The target is the ribosomal RNA large subunit methyltransferase E from Gammaproteobacteria bacterium, and the binder is a nanobody.

Target sequence: MKLPNSQKSNYKDGDSYTRKSREEGYRSRASFKLKEINSKESLLNKGMSVLDLGSFPGGWTQVSKECVGNRGKVVGVDIKEIVKINECLFIHKSIDKLTKEDFNKFEPILPFDLVLSDMAPNISGIRERDNAQMIYLIDKTLFAIDAFLKVGGSAVIKVFQGESLDYTREALIDRFKKIKVFKPKSSRSNSRETYIIGKKLVKENE

Starting nanobody: DVQLVESGGGLVQPGGSLRLSCAASESNFSLITLAWYRQGPGEQRELVAVIGAGGLTEYADSVKGRFTISRDNAKNMVYLLMSNLRPEDTAVYYCNRLRRGPWGQGTQVTVSS

Predicted complex (target, then binder):
């Protein structure tokens, strides 16, 4: 079997962000996307608790832990096994099976200050299928926000320009006091990815 | 600003079942996370069950395995199927957006021992 992920990715091994991630000890170039977002929005601060959805291979987990420091807590969730990152915690589960009990062994951690999602589907090339799968992932992220994010907390969600961006913006308007859309410079030029940032989760019943 | 209207409450014996309904006229119903809450006599309102836009659910420990929340986006309805009811389930039950909106009148469930 010789058509692995590596052939698709390896033609981009020479891009500056892939090389920079290796040189700085990050597990993926995606680390620089979160660093850019944080430099503009100051979302990650010392002592915070962070939920990193779809965390494999751990690039955003690494950046989050660096920012929140020894007193902060970072929990990654993925169906894929992640090589251990010191002082980070991992739940090896599908996000749709998360419960409050999964976090009990990390006491005290709930609720989180920040929810992160850099999830995307495996792109099939069939537009309607890819959009539906992205929206499915966004629904899982919205549930995690509703269930595990604290009032006043923030979220960062990967979307694709077009339908999933529009869907997510509409969903976040009722959840957060402030919504921003951000395209990292470290995103590949042919990517439609962008990020929606929700700030200050609202308290609905007061 | 759309009201959520609860119905289906009543008097039931311990071990019985009851299905609550919640009707909404919200145009964005499919995008919102909906929840059932309950408030017993002299108690604070507590979250019972949650259902997200994609159908993901979460339950209070006290009702896991006995209650099932579901939604029908075509009809703008949320349901709570309550099974194996206990006297401590006696409360006014409310449907609401998670973290949103004013409370409706609720629907009374009484489990008489």
């Amino acid at each position: 079997m010789k058509l692995p992920n590596s052939q698709k990715s390896n033609y981009k091994d020479g891009d500056s962000y892939t090389r920079k991630s290796r040189e700085e000890g990050y597990r993926s170039r995606a680390s620089f996307k979160l660093k850019e977002i944080n430099s503009k929005e100051s979302l990650l601060n010392k002592g915070m608790s962070v939920l990193d959805l779809g965390s494999f291979p751990g690039g955003w987990t690494q950046v989050s832990k660096e920012c929140v420091g020894n007193r902060g807590k970072v929990v990654g969730v993925d169906i894929k096994e992640i090589v251990k990152i010191n002082e980070c915690l991992f739940i090896h589960k599908s996000i749709d099976k998360l419960t409050k009990e999964d976090f009990n062994k990390f006491e005290p951690i709930l609720p989180f200050d920040l929810v992160l999602s850099d999830m995307a589907p495996n792109i099939s090339g069939i537009r309607e299928r890819d959009n539906a799968q992205m929206i499915y992932l966004i629904d899982k992220t919205l549930f995690a926000i509703d269930a595990f994010l604290k009032v006043g907390g923030s979220a960062v969600i990967k979307v694709f320009q077009g339908e999933s961006l529009d869907y997510t913006r509409e969903a976040l308007i009722d959840r957060f006091k402030k919504i921003k859309v951000f395209k990292p410079k470290s995103s590949r030029s042919n990517s439609r990815e962008t990020y929606i940032i929700g700030k200050k989760l609202v308290k609905e019943n007061e | 600003d759309v009201q959520l209207v609860e119905s289906g409450g009543g008097l039931v014996q311990p071990g019985g079942s009851l299905r609550l309904s919640c009707a909404a006229s919200e145009s964005n119903f499919s995008l919102i996370t909906l929840a059932w809450y309950r408030q017993g006599p002299g108690e604070q309102r507590e979250l019972v069950a949650v259902i997200g836009a994609g159908g993901l659910t979460e339950y209070a420990d006290s009702v896991k395995g006995r209650f099932t929340i579901s939604r029908d986006n075509a009809k703008n309805m949320v349901y709570l199927l309550m099974s194996n009811l206990r006297p401590e389930d006696t409360a006014v039950y409310y449907c609401n957006r998670l973290r949103r909106g004013p409370w409706g009148q609720g629907t009374q469930v009484t489990v008489s021992s």

Nothing here is measured at the bench: every structure, and every call of better or worse, is a computer prediction. Residues are numbered sequentially along each chain as shown, not by an antibody scheme.

T57V/R99Y appears to impair binding to the target, by prediction, and the starting design stays the reference. In that reference T57, in CDR2, only grazes the target's F143. R99, in CDR3, does more: its side chain hydrogen-bonds to the backbone of D146 and lies against L201 and E204 in the target's C-terminal tail. With both swaps in place the model no longer settles on a reliable pose, so there are no new contacts to read. A likely factor is charge, since arginine is positive beside an acidic patch and tyrosine is neutral. The two swaps are not separated, though.

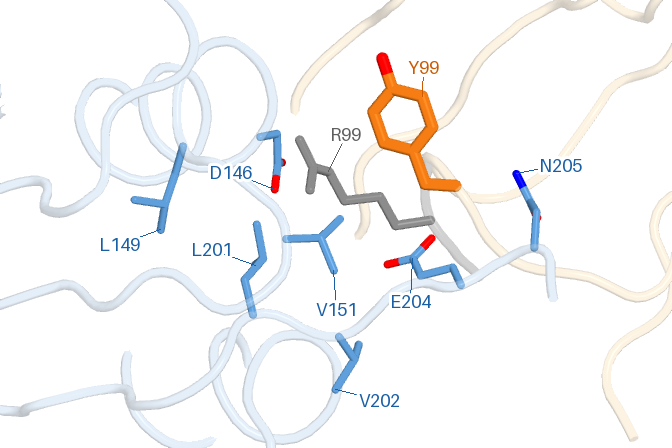
R99Y, modelled onto the earlier design's pose, with target residues D146, L201 and E204 among those drawn; the old side chain is gray, the new one orange and the target blue. Only one of the repeated predictions is pictured each time, with dashes for its possible hydrogen bonds; the text follows the consensus of the predictions, so the two can differ.

The T33I/R99A variant's predicted affinity for the target decreases, and the reference is unchanged. T33 sits in CDR1 and hydrogen-bonds to the target's R175; R99 holds the D146 backbone and the tail as before. Isoleucine cannot form a side-chain hydrogen bond, and alanine has neither the reach nor the charge of arginine, so both swaps probably give something up. The model finds no dependable pose for the pair, and the loss cannot be divided between them.

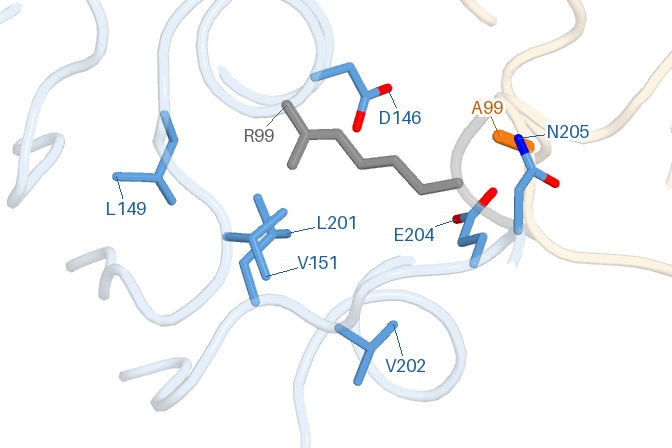
R99A, modelled onto the earlier design's pose, with target residues D146, L201 and E204 among those drawn.

The model suggests that L56I/R100Y leaves affinity for the target higher than before, and this variant becomes the reference. L56, in CDR2, lies on K140 and F143 of a target helix; I56 keeps both and adds D96. In CDR3, R100 gives up its salt bridge with D174, and Y100 rests on E204 instead. Elsewhere L31 reaches A171 and R175 and A53 reaches D139, while R97 loses its salt bridge with D174 and W103 leaves N205. Isoleucine is as greasy as leucine but branched differently, which may suit the F143 surface. The contacts alone do not explain why the trade comes out ahead, and neither swap can claim the gain.

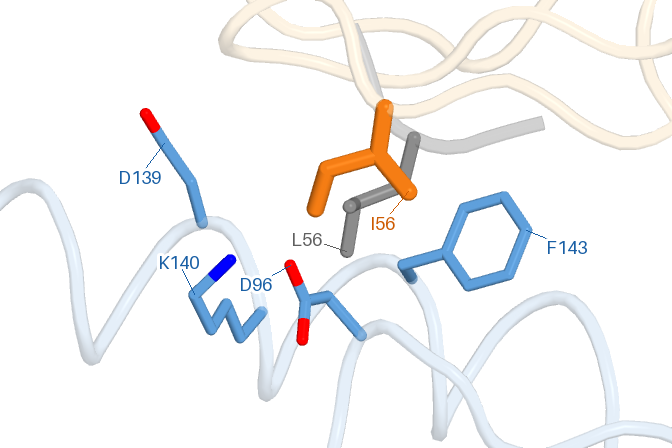
L56I, with target residues D96, D139, K140 and F143 drawn.

I32L/Y100R appears to have no effect on binding to the target, as far as the prediction can tell, so the reference stays as it is. In CDR1, residue 32 only brushes R175, and it does the same as leucine. At position 100 the tyrosine resting on E204 becomes an arginine that scarcely meets it. I32L is a conservative change at a marginal contact, so a small effect is unsurprising. With that companion swap, tyrosine and arginine at 100 look roughly interchangeable in this background.

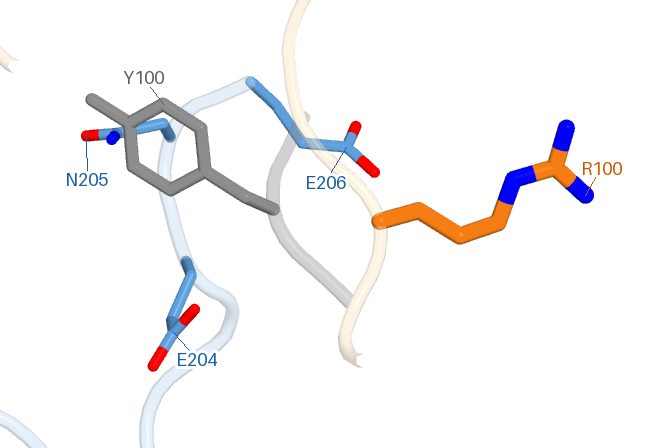
Y100R, with target residues E204, N205 and E206 drawn.

The N28D/R99W variant's predicted affinity for the target decreases by a large margin, and the reference holds. N28, in CDR1, sits at the edge of E170 and D174, both acidic; R99 hydrogen-bonds through its side chain to the backbone of D146. Aspartate brings a negative charge towards two others, while tryptophan removes a positive one from an acidic neighborhood. Both changes plausibly work against the local charge, but they come together, and the model offers no trustworthy pose that would show which matters more.

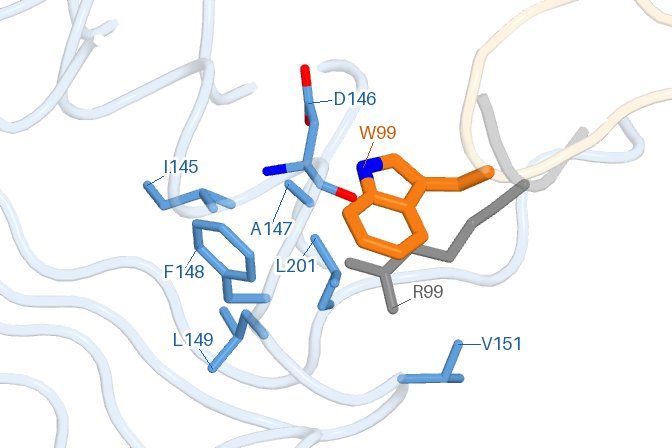
R99W, modelled onto the earlier design's pose, with target residues D146, F148 and L201 among those drawn.

The model suggests that G54S leaves affinity for the target far lower than before, so G54 stays in the reference. This glycine is in CDR2, where it makes only marginal contact with the target's D139. As the only swap, G54S carries the whole predicted effect, yet the contacts do not explain it: serine is small and polar, and nothing about it is plainly unsuited to a neighboring aspartate. The variant's pose is unreliable, which leaves the cause open.

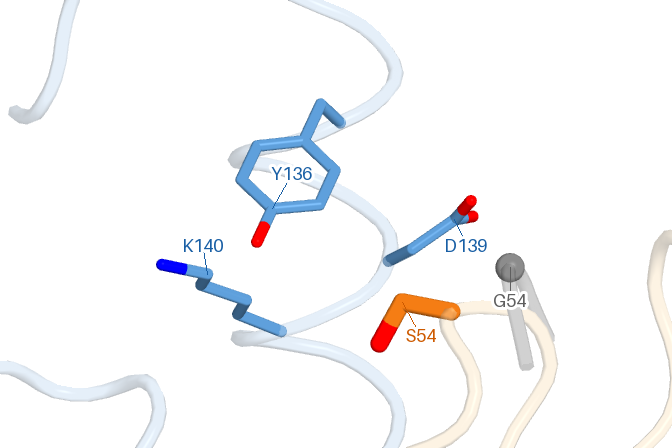
G54S, with target residues Y136, D139 and K140 drawn.

I56V/Y100N appears to impair binding to the target, again by prediction, and the reference keeps I56 and Y100. Valine, one carbon shorter than isoleucine, still lies on F143 but no longer covers D96 or K140. N100 trades the E204 contact for a side-chain hydrogen bond to the backbone of D174 and a backbone hydrogen bond to N205. T33 regains R175 and R97 regains its salt bridge with D174, but L31 loses A171 and R175, and T33 loses D146. The smaller greasy surface at 56 may contribute; new polar contacts evidently do not guarantee a better prediction.

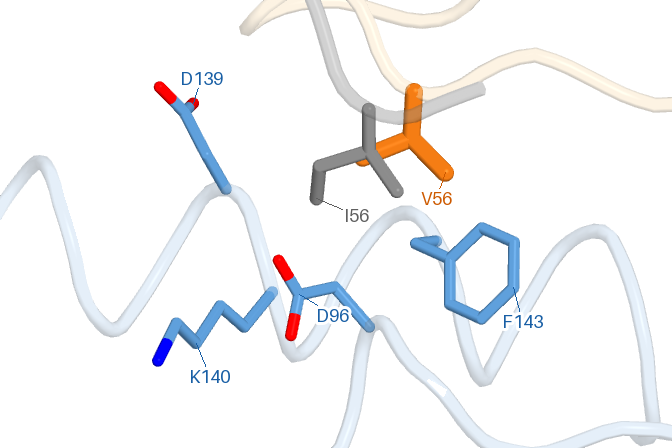
I56V, with target residues D96, D139, K140 and F143 drawn.

The N28L/L31N variant's predicted affinity for the target drops sharply, and the reference is kept. Both positions are in CDR1. N28 lightly touches E170 and D174, while L31 lies along Y167, E170 and A171 and makes a backbone hydrogen bond to R175. The swaps in effect exchange the two chemistries: a greasy side chain goes beside acids, and a polar one goes where leucine covered Y167 and A171. That mismatch is a reasonable suspect, but no reliable pose comes back and the swaps are not tested apart.

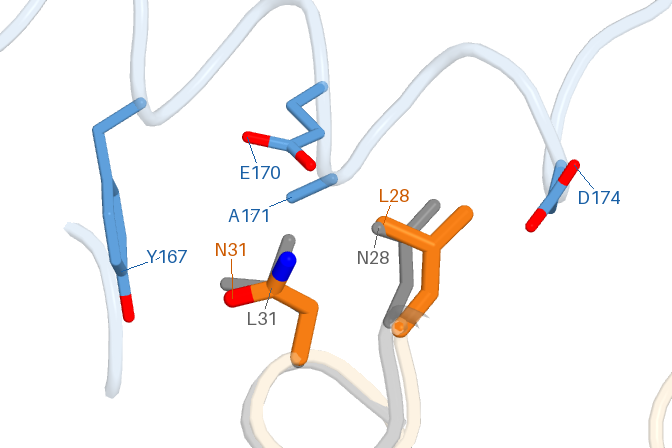
N28L and L31N, modelled onto the earlier design's pose, with target residues Y167, E170, A171 and D174 drawn.

The model suggests that L31M/A53G/Y100R leaves affinity for the target far higher than before, and all three swaps enter the reference. The binder shifts in its pose. M31 lies on D166, Y167 and E170. In CDR2, A53 had rested on D139; G53 instead makes a backbone hydrogen bond to Y167, and neighboring G54 makes one to D139. R100 now hydrogen-bonds through its side chain to the backbone of I173 and F176, lies on D174, and makes a backbone hydrogen bond to N205. N28 gains E170 and T33 gains R175, while T33 gives up D146 and I56 gives up D96. Arginine's length and charge suit this acidic, carbonyl-lined spot, but the gain belongs to the three swaps together.

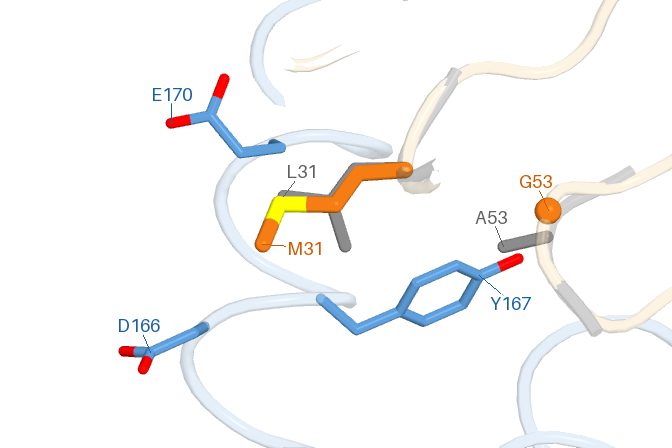
L31M and A53G, with the old binder laid onto the new pose and target residues D166, Y167 and E170 drawn.

T33I appears to impair binding to the target severely, according to the model, and T33 stays in the reference. This time the swap stands alone. T33 hydrogen-bonds to R175; I33 lies on Y167 and A171 instead, and the pose shifts. N28 loses its hydrogen bond to E170, V50 leaves F143, and M31 moves from E170 towards I135 and E163. E58 also ends up near D146, negative beside negative. The likeliest reason is that isoleucine cannot replace the lost hydrogen bond, and the greasy contacts it gains do not make up for it.

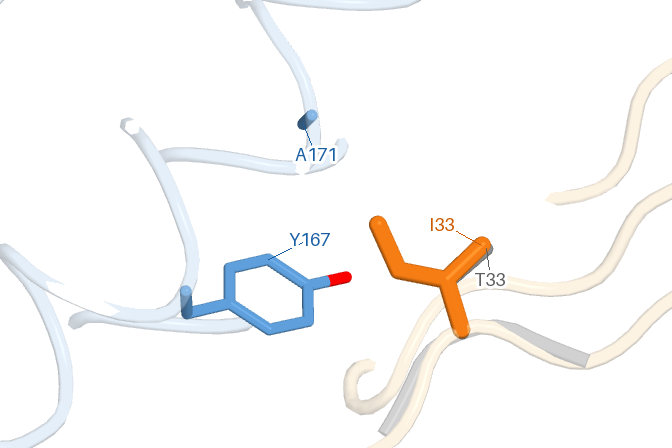
T33I, with the old binder laid onto the new pose and target residues Y167 and A171 drawn.

The G53V/N96L variant's predicted affinity for the target decreases, and the reference remains. G53 loses its backbone hydrogen bond to Y167, and V53 lies on L142 instead. N96, in CDR3, had only a marginal touch on N205, and L96 has no lasting contact. The pose shifts: G54 loses D139, N28 loses E170, and T33 turns from R175 to D146, while M31 picks up A171 and R175. Valine's bulk probably disturbs a close backbone approach that glycine allows, though N96L is not ruled out as a contributor.

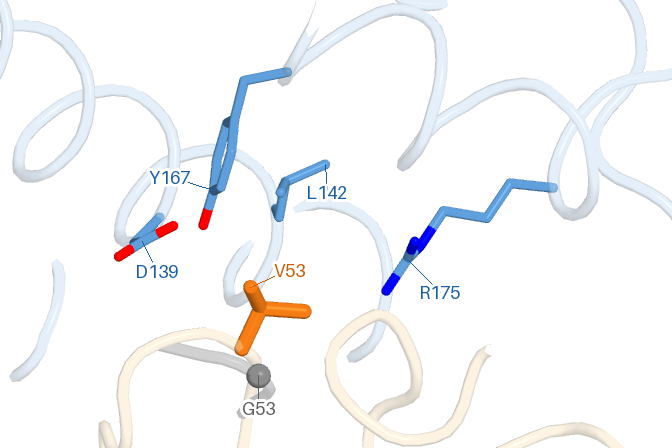
G53V, with the old binder laid onto the new pose and target residues D139, L142, Y167 and R175 drawn.

The model suggests that E58F/N96M/R99L leaves affinity for the target much lower than before, so none of the three is carried forward. E58, in CDR2, lies against F143, and N96 barely meets N205. R99 is far busier in this reference: it forms salt bridges with D146 and E204, covers L201 and hydrogen-bonds through its side chain to the backbone of V202, despite sitting near the like-charged R175. Leucine can keep some greasy contact but none of the charge pairing, a probable cost. No reliable pose emerges, and the three effects stay entangled.

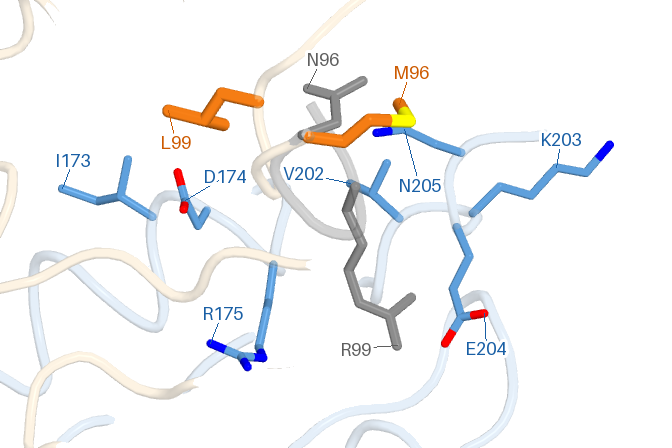
N96M and R99L, modelled onto the earlier design's pose, with target residues D174, V202, E204 and N205 among those drawn.

R97Y/R99I appears to impair binding to the target heavily, by the model's reckoning, and both arginines stay. R97, in CDR3, forms a salt bridge with D174 and makes a backbone hydrogen bond to N205; R99 pairs with D146 and E204. The swaps remove two positive charges that face acidic target residues, which probably accounts for much of the loss. How much each one costs is unknown, and the variant's pose cannot be trusted for detail.

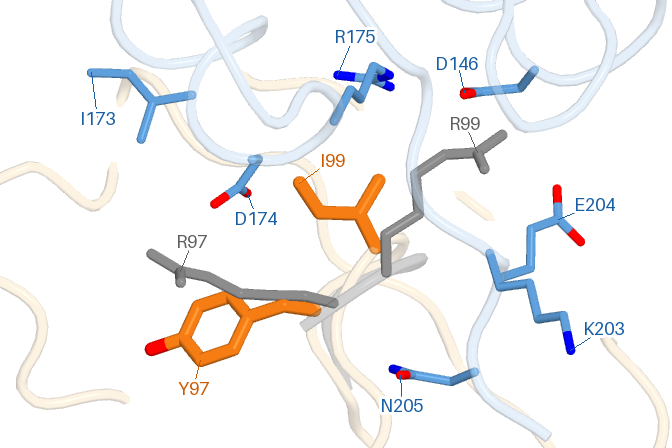
R97Y and R99I, modelled onto the earlier design's pose, with target residues D146, D174, E204 and N205 among those drawn.

The I56T/R97G/R99A variant's predicted affinity for the target falls a long way, and the reference stands. I56 covers Y136, D139, K140 and F143; threonine is smaller and more polar. R97 and R99 again lose their charges, this time to glycine and alanine, which have almost no side chain to offer. All three swaps cut into well-used contacts, so a large predicted loss is easy to rationalize but impossible to apportion. The model gives no dependable pose.

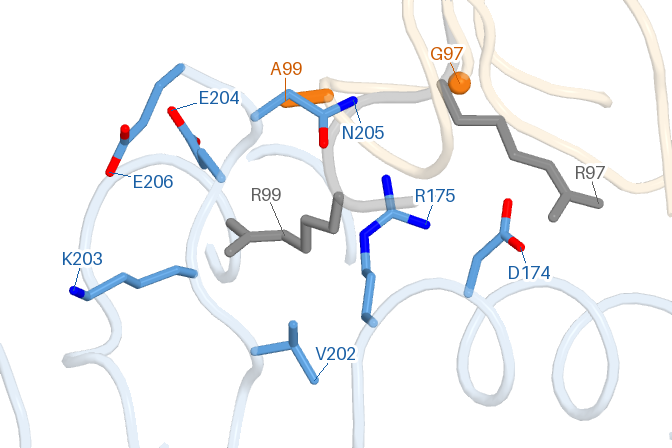
R97G and R99A, modelled onto the earlier design's pose, with target residues D174, V202, E204 and N205 among those drawn.

The model suggests that G54L/R100N leaves affinity for the target far lower than before, and the reference does not change. G54 makes backbone hydrogen bonds to D139 and Y167; L54 has no lasting contact. N100 keeps the backbone hydrogen bond to N205 but loses the D174 contact and the side-chain hydrogen bonds to the backbone of I173 and F176. The pose shifts, and T33 loses R175, V50 loses F143 and G53 loses Y167. Leucine's bulk and asparagine's shorter, uncharged side chain could each be at fault.

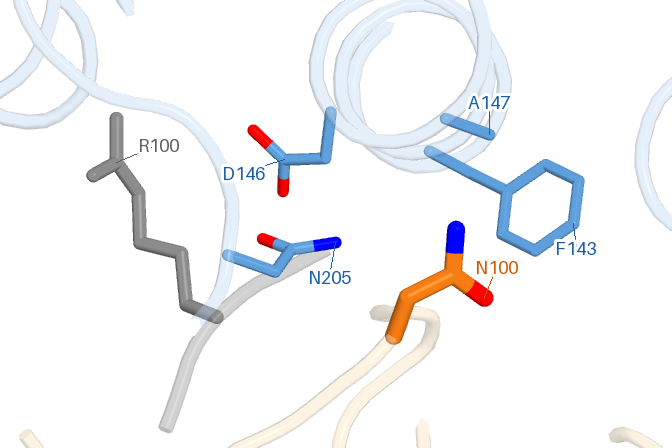
R100N, with the old binder laid onto the new pose and target residues F143, D146, A147 and N205 drawn.

G53I appears to impair binding to the target strongly, again by prediction, so G53 is retained. I53 gains contact with D139 and L142, T33 gains a hydrogen bond to D146, and L98 in CDR3 gains D146 and E204. Against that, the backbone hydrogen bonds from 53 to Y167 and from G54 to D139 and Y167 disappear, and V50 leaves F143. As a lone swap, it supports the inference that a bulky side chain at 53 spoils the close backbone contacts of this loop.

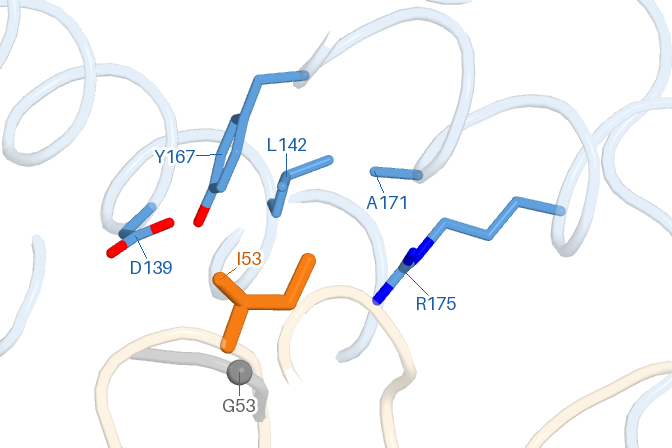
G53I, with the old binder laid onto the new pose and target residues D139, L142, Y167 and R175 among those drawn.

The R100N variant's predicted affinity for the target decreases greatly, and R100 stays in the reference. Tested alone, the swap puts at risk the side-chain hydrogen bonds to the backbone of I173 and F176, the contact with D174 and the backbone hydrogen bond to N205. Asparagine is shorter than arginine and carries no charge, so it probably cannot cover the same ground. The model returns no reliable pose to confirm this.

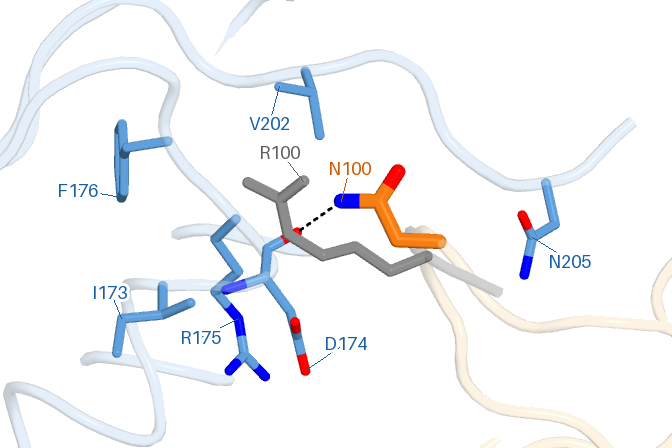
R100N, with target residues I173, D174, F176 and N205 among those drawn.

The model suggests that G54S leaves affinity for the target higher than before, and S54 joins the reference. This is the same swap that scored far worse earlier, now in a background with M31, G53 and R100. S54 keeps the backbone hydrogen bond to D139, adds one from its side chain to the same residue, and lies on I135 and D139. It gives up the backbone hydrogen bond to Y167, while G53 gains one to D139. A small hydroxyl beside an acidic side chain is a sensible match; why the earlier background does not tolerate it remains unexplained.

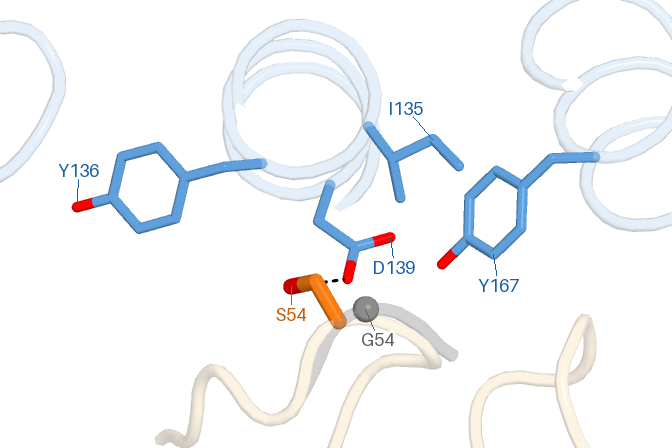
G54S, with target residues I135, Y136, D139 and Y167 drawn.

The last reference is the overall best, predicted to bind far better than the start, with a confidently modelled interface. It differs by L31M, A53G, G54S and L56I; position 100 passes through tyrosine and returns to arginine.

Final nanobody: DVQLVESGGGLVQPGGSLRLSCAASESNFSMITLAWYRQGPGEQRELVAVIGGSGITEYADSVKGRFTISRDNAKNMVYLLMSNLRPEDTAVYYCNRLRRGPWGQGTQVTVSS

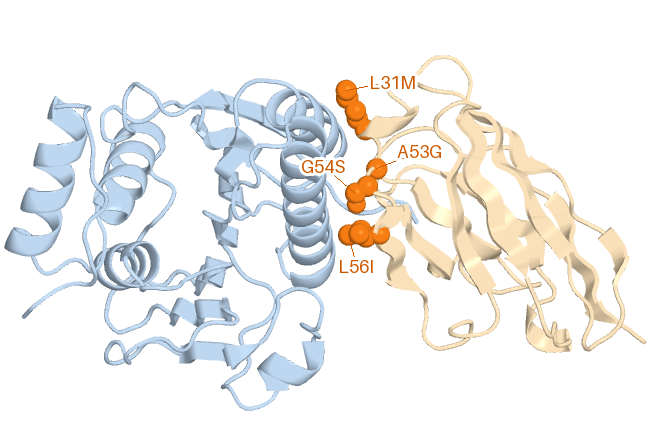
The whole final complex, with the target pale blue, the binder pale orange and the side chains that differ from the start shown as orange spheres.

Taken together, the predictions favor a binder that brings positive charge to the target's acidic residues through CDR3. R97 faces D174, R99 faces D146 and E204, and R100 reaches D174 and the nearby backbone. Every replacement of R99 scores worse, whether aromatic, greasy or small, but always with a companion swap, so the case is consistent rather than isolated. The same doubt covers R97. At 100, asparagine alone is heavily disfavored in the later background, while tyrosine is tolerated in the earlier one.

CDR1 needs a hydrogen-bonding side chain at 33, where threonine meets R175 and isoleucine alone costs a great deal. Position 31 seems to want a long, greasy side chain over Y167, and 28 a neutral polar one near E170, though neither is tested singly.

In CDR2, position 56 favors a branched, greasy side chain over K140 and F143; isoleucine looks better than valine or threonine, with the evidence shared among joint swaps. Position 53 should stay small, with glycine preferred over bulkier valine or isoleucine. At 54, serine helps beside D139 only once the surrounding loops suit it, so a swap rejected in one background deserves another try after the pose changes. The things to avoid are lost positive charge in CDR3, added negative charge near E170 and D174, and bulk at 53. New contacts alone are no proof of progress: several variants gain some and are still predicted to bind worse.